Nanobody substitutions against the RelE toxin

The starting design was a 115-residue nanobody (VHH) with no reliably predicted position on its target, the bacterial addiction module toxin RelE.

Target sequence: MNPVIISTEAESDLAQAYLWYEKQVEGLGREFLLCVDACIQNIARSPKIFQKVHKNIRRALIRRFPYGIFFIERPDHIRIIAVFHASRDPSRW

Starting design: QLQLVESGGGLVQAGGSMRLSCAASRNIVIYDMGWHRQAPGKQRELVAKIGIAGADYADSVKGRFTISRDNTKNTVYLQMNSLKVEDTAVYYCAATSWLTGQTYWGQGTQVTVSS

Co-folded model of the target and the binder:
């Protein structure tokens, strides 16, 4: 499997989403992160099955939550660049 | 990258209590946080860890130590009660990204338990 590097921006995205879900329902942020982990494992396993949504950026949808993981495949690693609501327009990068 | 700074160590009598803190330089949400210790002449060993699945402890500290985290303050704590002389060690904070597997270490804080 390719090594996965998470950008500082994507880590901040994850932290913000987690904290928001925890404020809605205790434990929901934990469920969100479990789904994020499962999605990242799928990205690492088979990055090319995910559709490009802008230039060389691909999006993998997170199960149960309306978020997508946005990433770029580099020659020696996968870089997670953002975690946004799935309907957000990537052209604003 | 992620920097970890431990504090709260020092000298304490057996049977006493001490609380260690680990401040992270940025959010720790995607990290399994842990405390390890290394006594003189021994290998570094896991003491406690806390991740999204909850907390886990070494058998030697169960019931006496409690790990906790405050993601909003990017801080992890180790509450150590009923301390024994054999708990004397340098205690290290560790953060392992459950997304990438990368581990970051603090510089350690000395805990000395006197009889």

All structures and binding outcomes here were computed, and none was tested by experiment. Residues are numbered sequentially along each chain, not by an antibody scheme. Each mutant was made from, and compared with, the best design so far, called the reference.

1. V29W, W98S and L99I on the binder: predicted binding was down against the reference. CDR1 gained a bulky aromatic, while CDR3 lost one and exchanged a leucine for its isomer. Neither design had a dependable pose, so contacts could not explain the loss.

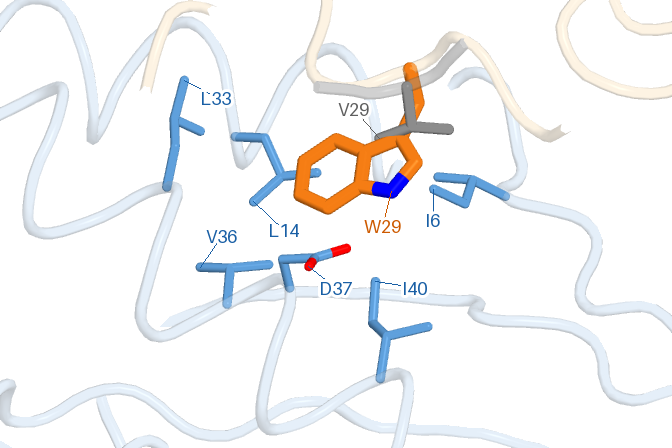
Binder V29W near target L14, L33 and V36, with the old binder laid onto the new pose (old side chain gray, new one orange, target residues blue). Dashes in these pictures mark polar contacts in a single prediction; the text goes by what most predictions agree on, which may be fewer bonds.

2. For V29D with I52Q, predicted affinity was flagged as down. Hydrophobic side chains in CDR1 and CDR2 became charged and polar, respectively. Losing nonpolar surface may have mattered, but the binder's placement remained uncertain.

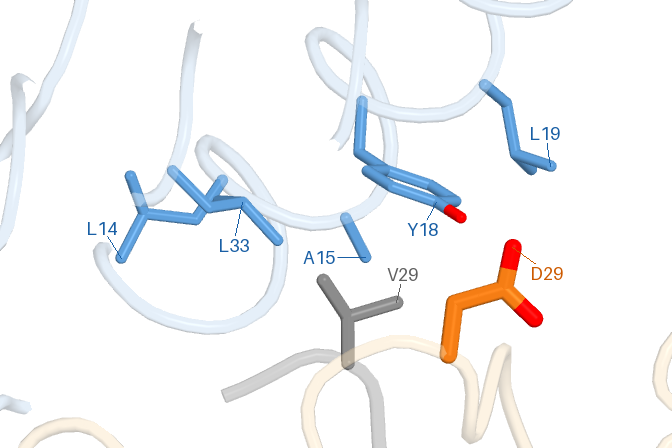
Binder V29D with target L14, A15 and Y18.

3. The modelled substitution was I30V, and it appeared to leave binding unaffected. Removing one carbon from this CDR1 side chain kept it branched and nonpolar. The pose stayed unresolved, and the reference was retained.

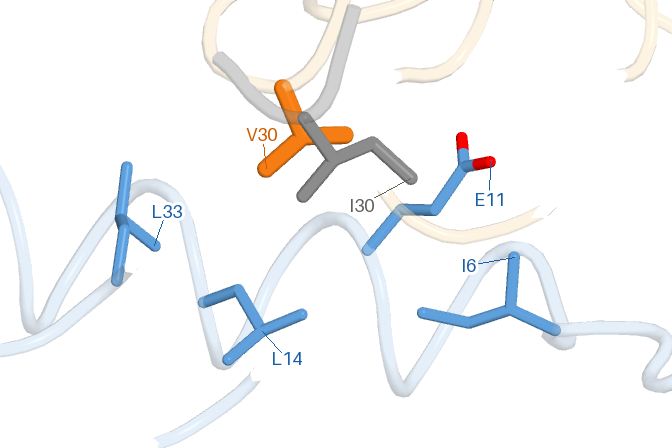
Binder I30V with target I6, E11, L14 and L33.

4. Following V29Q and T100W, predicted binding was reduced. CDR1 received a polar amide and CDR3 a large indole ring. No trustworthy contacts were available to separate their effects.

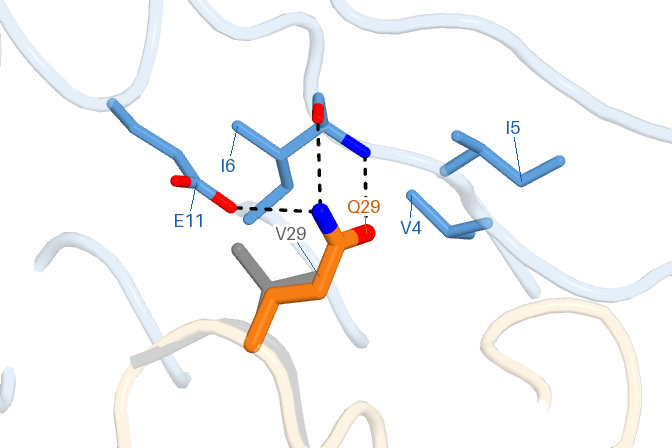
Binder V29Q near target V4, I6 and E11, with the old binder laid onto the new pose.

5. N27D, I52V and T100F on the binder: predicted binding was flat against the reference. The mutant added a charge in CDR1, shortened a CDR2 side chain and put an aromatic in CDR3, without settling the pose. The effects could have been small or could have cancelled, and none of the substitutions was kept.

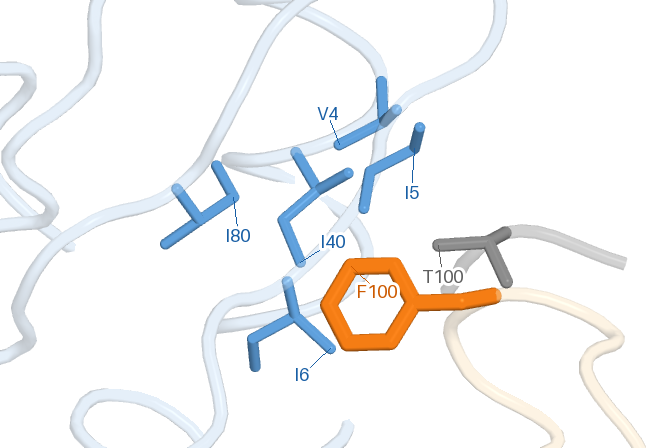
Binder T100F with target V4, I6 and I40.

6. For I30W, I52V and G54F, predicted affinity was flagged as down. Two large rings entered CDR1 and CDR2, one replacing a flexible glycine. Crowding or loop strain was possible, though there was no reliable interface to show it.

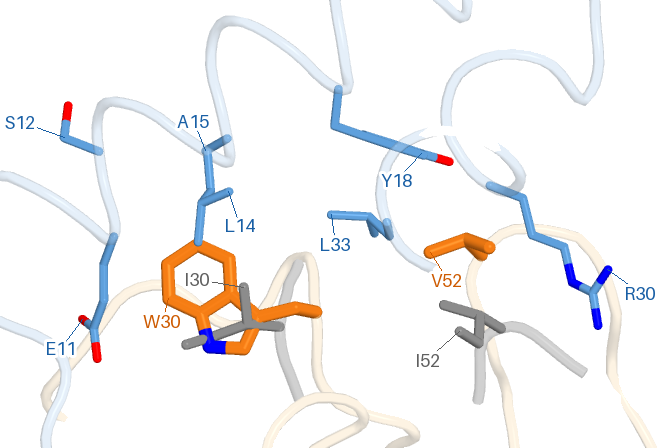
Binder I30W and I52V with target E11, L14, Y18, R30 and L33.

7. Modelled alone, I30H appeared to impair binding. Since valine had been tolerated, binder position 30 may have preferred an aliphatic side chain to a polar ring. That inference rested on outcomes, as the pose was still uncertain.

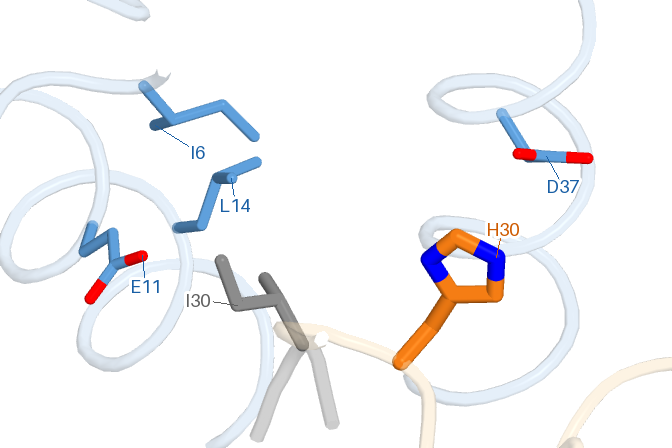
Binder I30H with target I6, E11, L14 and D37.

8. Following R26N, computed binding was reduced. A long, positively charged CDR1 side chain became a short, neutral one. Charge or reach may have been useful, but no target partner could be assigned in either design.

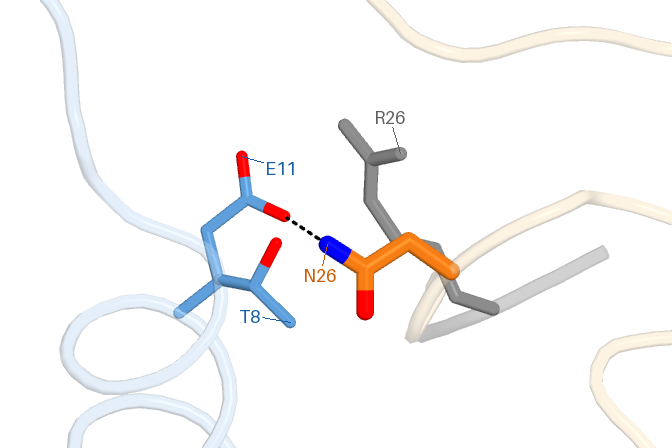
Binder R26N with target T8 and E11.

9. T100I on the binder: predicted binding was level with the reference. Replacing this CDR3 hydroxyl with more hydrocarbon brought neither an evident benefit nor a defined pose, and threonine stayed.

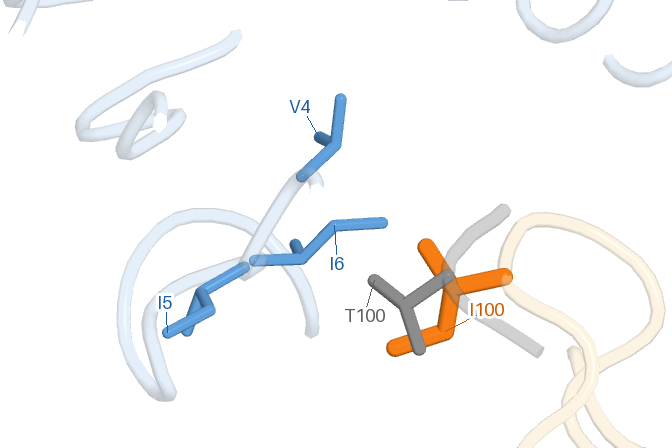
Binder T100I with target V4, I5 and I6.

10. For N27R with L99V, predicted affinity was flagged as down. CDR1 gained a positive charge and a CDR3 hydrophobic side chain was shortened. With placement unresolved, the loss could not be traced to either one.

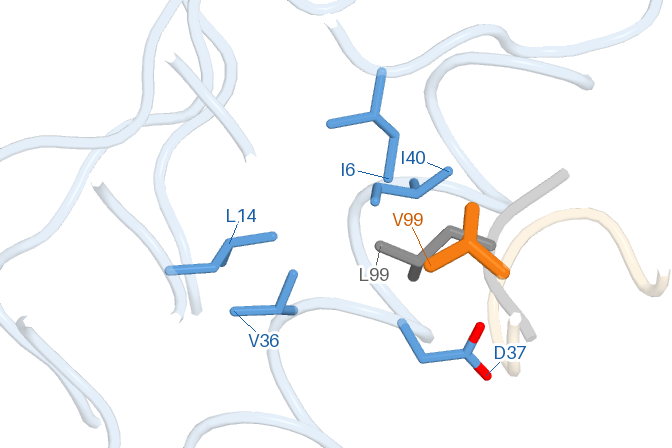
Binder L99V with target I6, V36, D37 and I40.

11. N27R was then modelled by itself, and it appeared to impair binding. Arginine was therefore unfavorable without L99V, perhaps through size or charge, although contacts offered no explanation. The effect of L99V alone remained unknown.

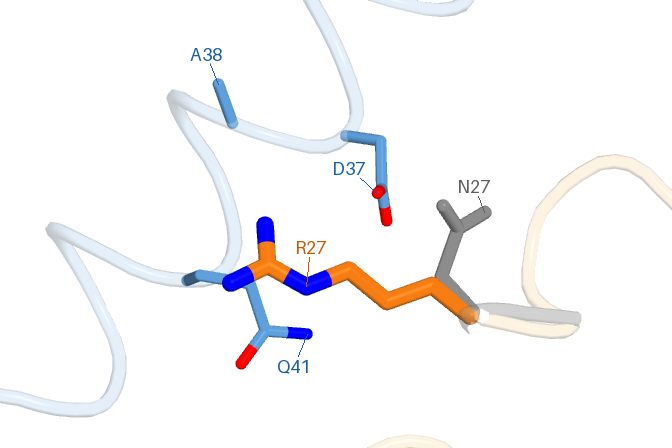
Binder N27R near target D37, A38 and Q41, with the old binder laid onto the new pose.

12. Following S97D and Q102R, predicted binding was essentially unaltered. Adding opposite charges to CDR3 did not give the binder a clear position on the target, and neither substitution was carried forward.

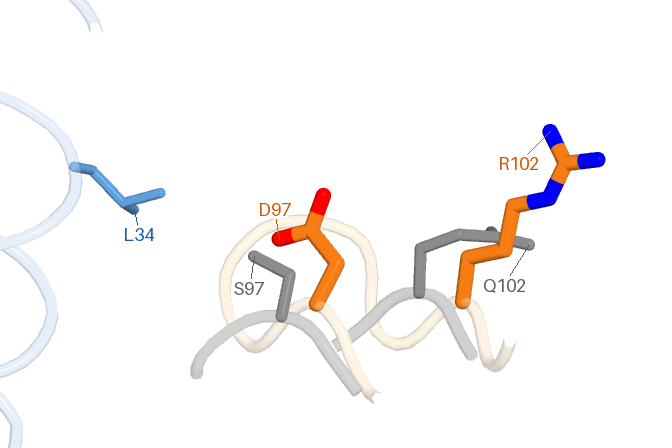
Binder S97D and Q102R near target L34, with the old binder laid onto the new pose.

13. R26L on the binder: predicted binding was down against the reference. A nonpolar replacement had now fared worse than arginine, as a polar one had in mutant 8. This suggested that the charge or length of binder R26 mattered, still without a pose to confirm it.

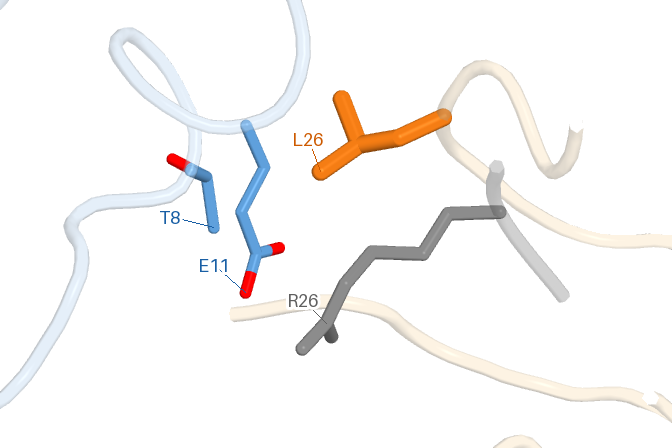
Binder R26L with target T8 and E11.

14. For N27H, W98Y and L99N, predicted affinity was flagged as down. CDR3 became less hydrophobic at two adjacent positions, while CDR1 gained an imidazole. No dependable contacts accounted for the result, and the starting design remained the reference.

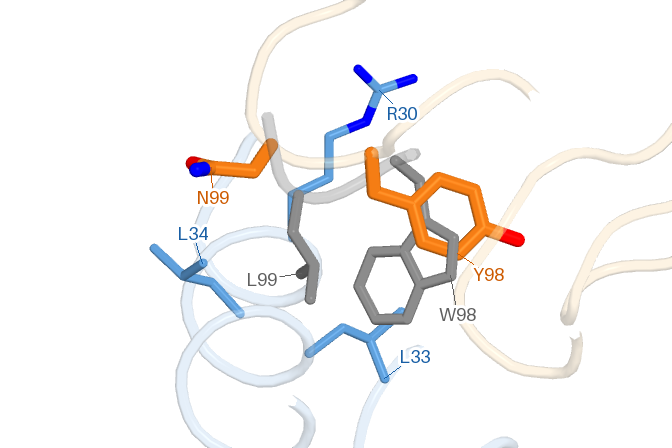
Binder L99N and W98Y near target R30, L33 and L34, with the old binder laid onto the new pose.

15. I52L and S97N were modelled together, and they appeared to enhance binding greatly. Unlike the reference, this mutant took a defined pose. In CDR2, binder L52 lay against target R30 and formed a backbone hydrogen bond with it. In CDR3, binder N97 hydrogen-bonded to target E11.

    Leucine branches farther from the backbone than isoleucine, which may have eased the approach to target R30. Asparagine reaches farther than serine and can donate a hydrogen bond to a carboxylate. Neither substitution was tested alone, so the credit belonged to the pair, and this mutant became the reference.

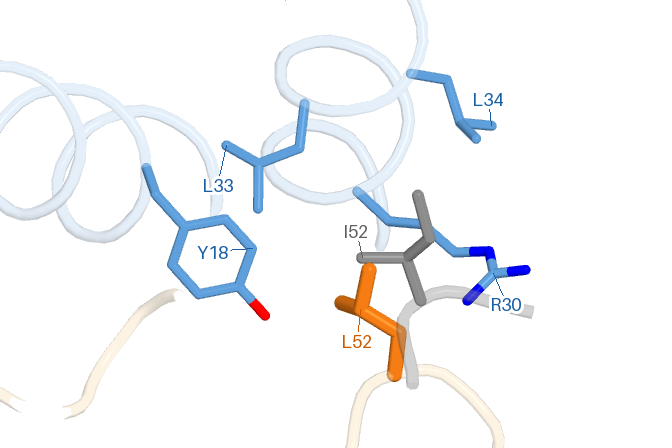
Binder I52L with target Y18, R30, L33 and L34.

16. Following W98F, predicted binding was enhanced. This CDR3 residue rested on target L33 both before and after, so the gain did not come with a new partner. The smaller, wholly nonpolar phenyl ring may simply have fitted that helical leucine better than the indole did. The substitution joined the reference.

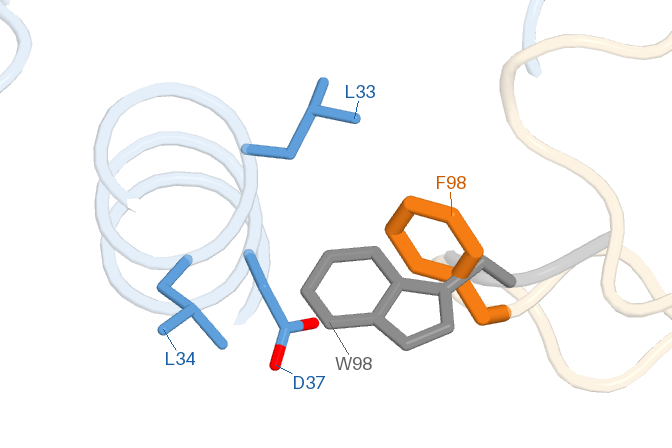
Binder W98F with target L33, L34 and D37.

17. I30V, T100S and T103S on the binder: predicted binding was up against the reference. Each side chain lost one carbon. Binder V30 kept its contacts with target E11 and L14, binder S100 stayed against target I6, and binder position 103 made no consistent contact in either form.

    The unchanged partners did not explain the gain, though less crowding was one possibility. I30V had been neutral in mutant 3, but in a different background, so its share here was unknown. All three were carried forward.

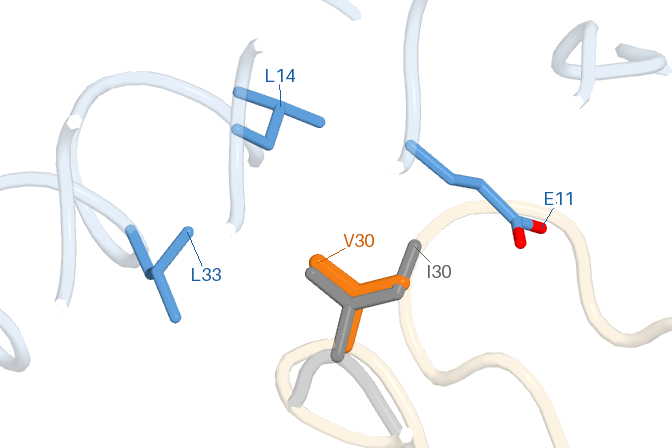
Binder I30V with target E11, L14 and L33.

18. For L52I, N97D and S100T, predicted affinity was flagged as sharply down. In the reference, binder L52 had touched target R30 and L33, with a backbone hydrogen bond to R30. Binder N97 had bonded to target E11, and binder S100 had met target I6. The mutant could no longer be placed reliably and was discarded.

    Threonine at binder position 100 had been compatible with a defined pose in mutants 15 and 16, making the other two substitutions likelier causes. Aspartate would be expected to repel target E11 and lacks the amide's donor group, while isoleucine restored branching next to the CDR2 backbone. Their effects were not separated.

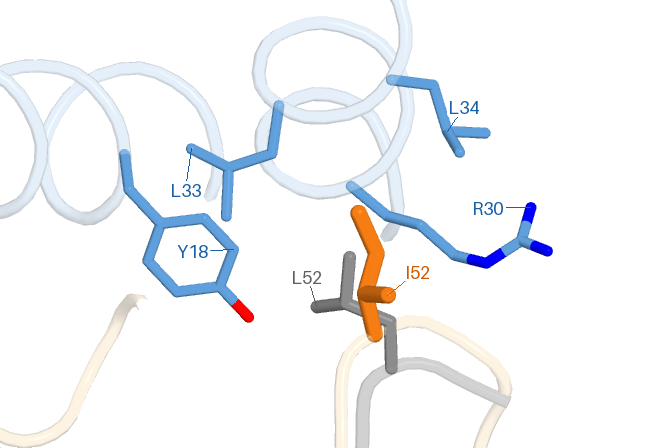
Binder L52I with target Y18, R30, L33 and L34.

The best design overall was mutant 17: QLQLVESGGGLVQAGGSMRLSCAASRNIVVYDMGWHRQAPGKQRELVAKIGLAGADYADSVKGRFTISRDNTKNTVYLQMNSLKVEDTAVYYCAATNFLSGQSYWGQGTQVTVSS

It carried I30V, I52L, S97N, W98F, T100S and T103S. Its predicted binding was far better than that of the starting design, and its interface was modelled with moderate confidence.

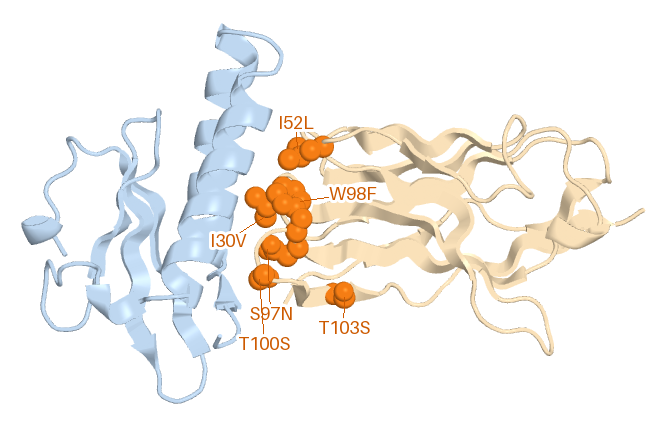
The final complex, with the target pale blue, the binder pale orange and the side chains that differ from the start as orange spheres.

The predictions favored a binder that surrounded target E11 with complementary polar groups. In the final model, binder R26 formed a salt bridge with it, and binder Y31 and N97 supplied hydrogen bonds. In hindsight, that salt bridge may explain why both replacements of R26 fared worse.

Elsewhere, the favored interface was largely nonpolar packing. Binder L52 met target R30 and L33, and binder F98, preferred to tryptophan, also covered L33. Binder L99 lay between target I6 on a strand and target V36, D37 and I40 on a helix, with the small binder S100 also against I6. In CDR1, N27 and V29 touched target A15, V29 also reached target Y18, and V30 sat against target E11 and L14.

On the binder, the predictions thus favored arginine at 26, compact aliphatic residues at 29 and 30, leucine at 52 together with asparagine at 97, and hydrophobic residues at 98 and 99. They disfavored losing R26, or placing arginine at 27 or histidine at 30. On weaker evidence from combined substitutions, they also argued against bulky or polar residues at 29, replacing L99, and exchanging the L52 and N97 pair for isoleucine and aspartate.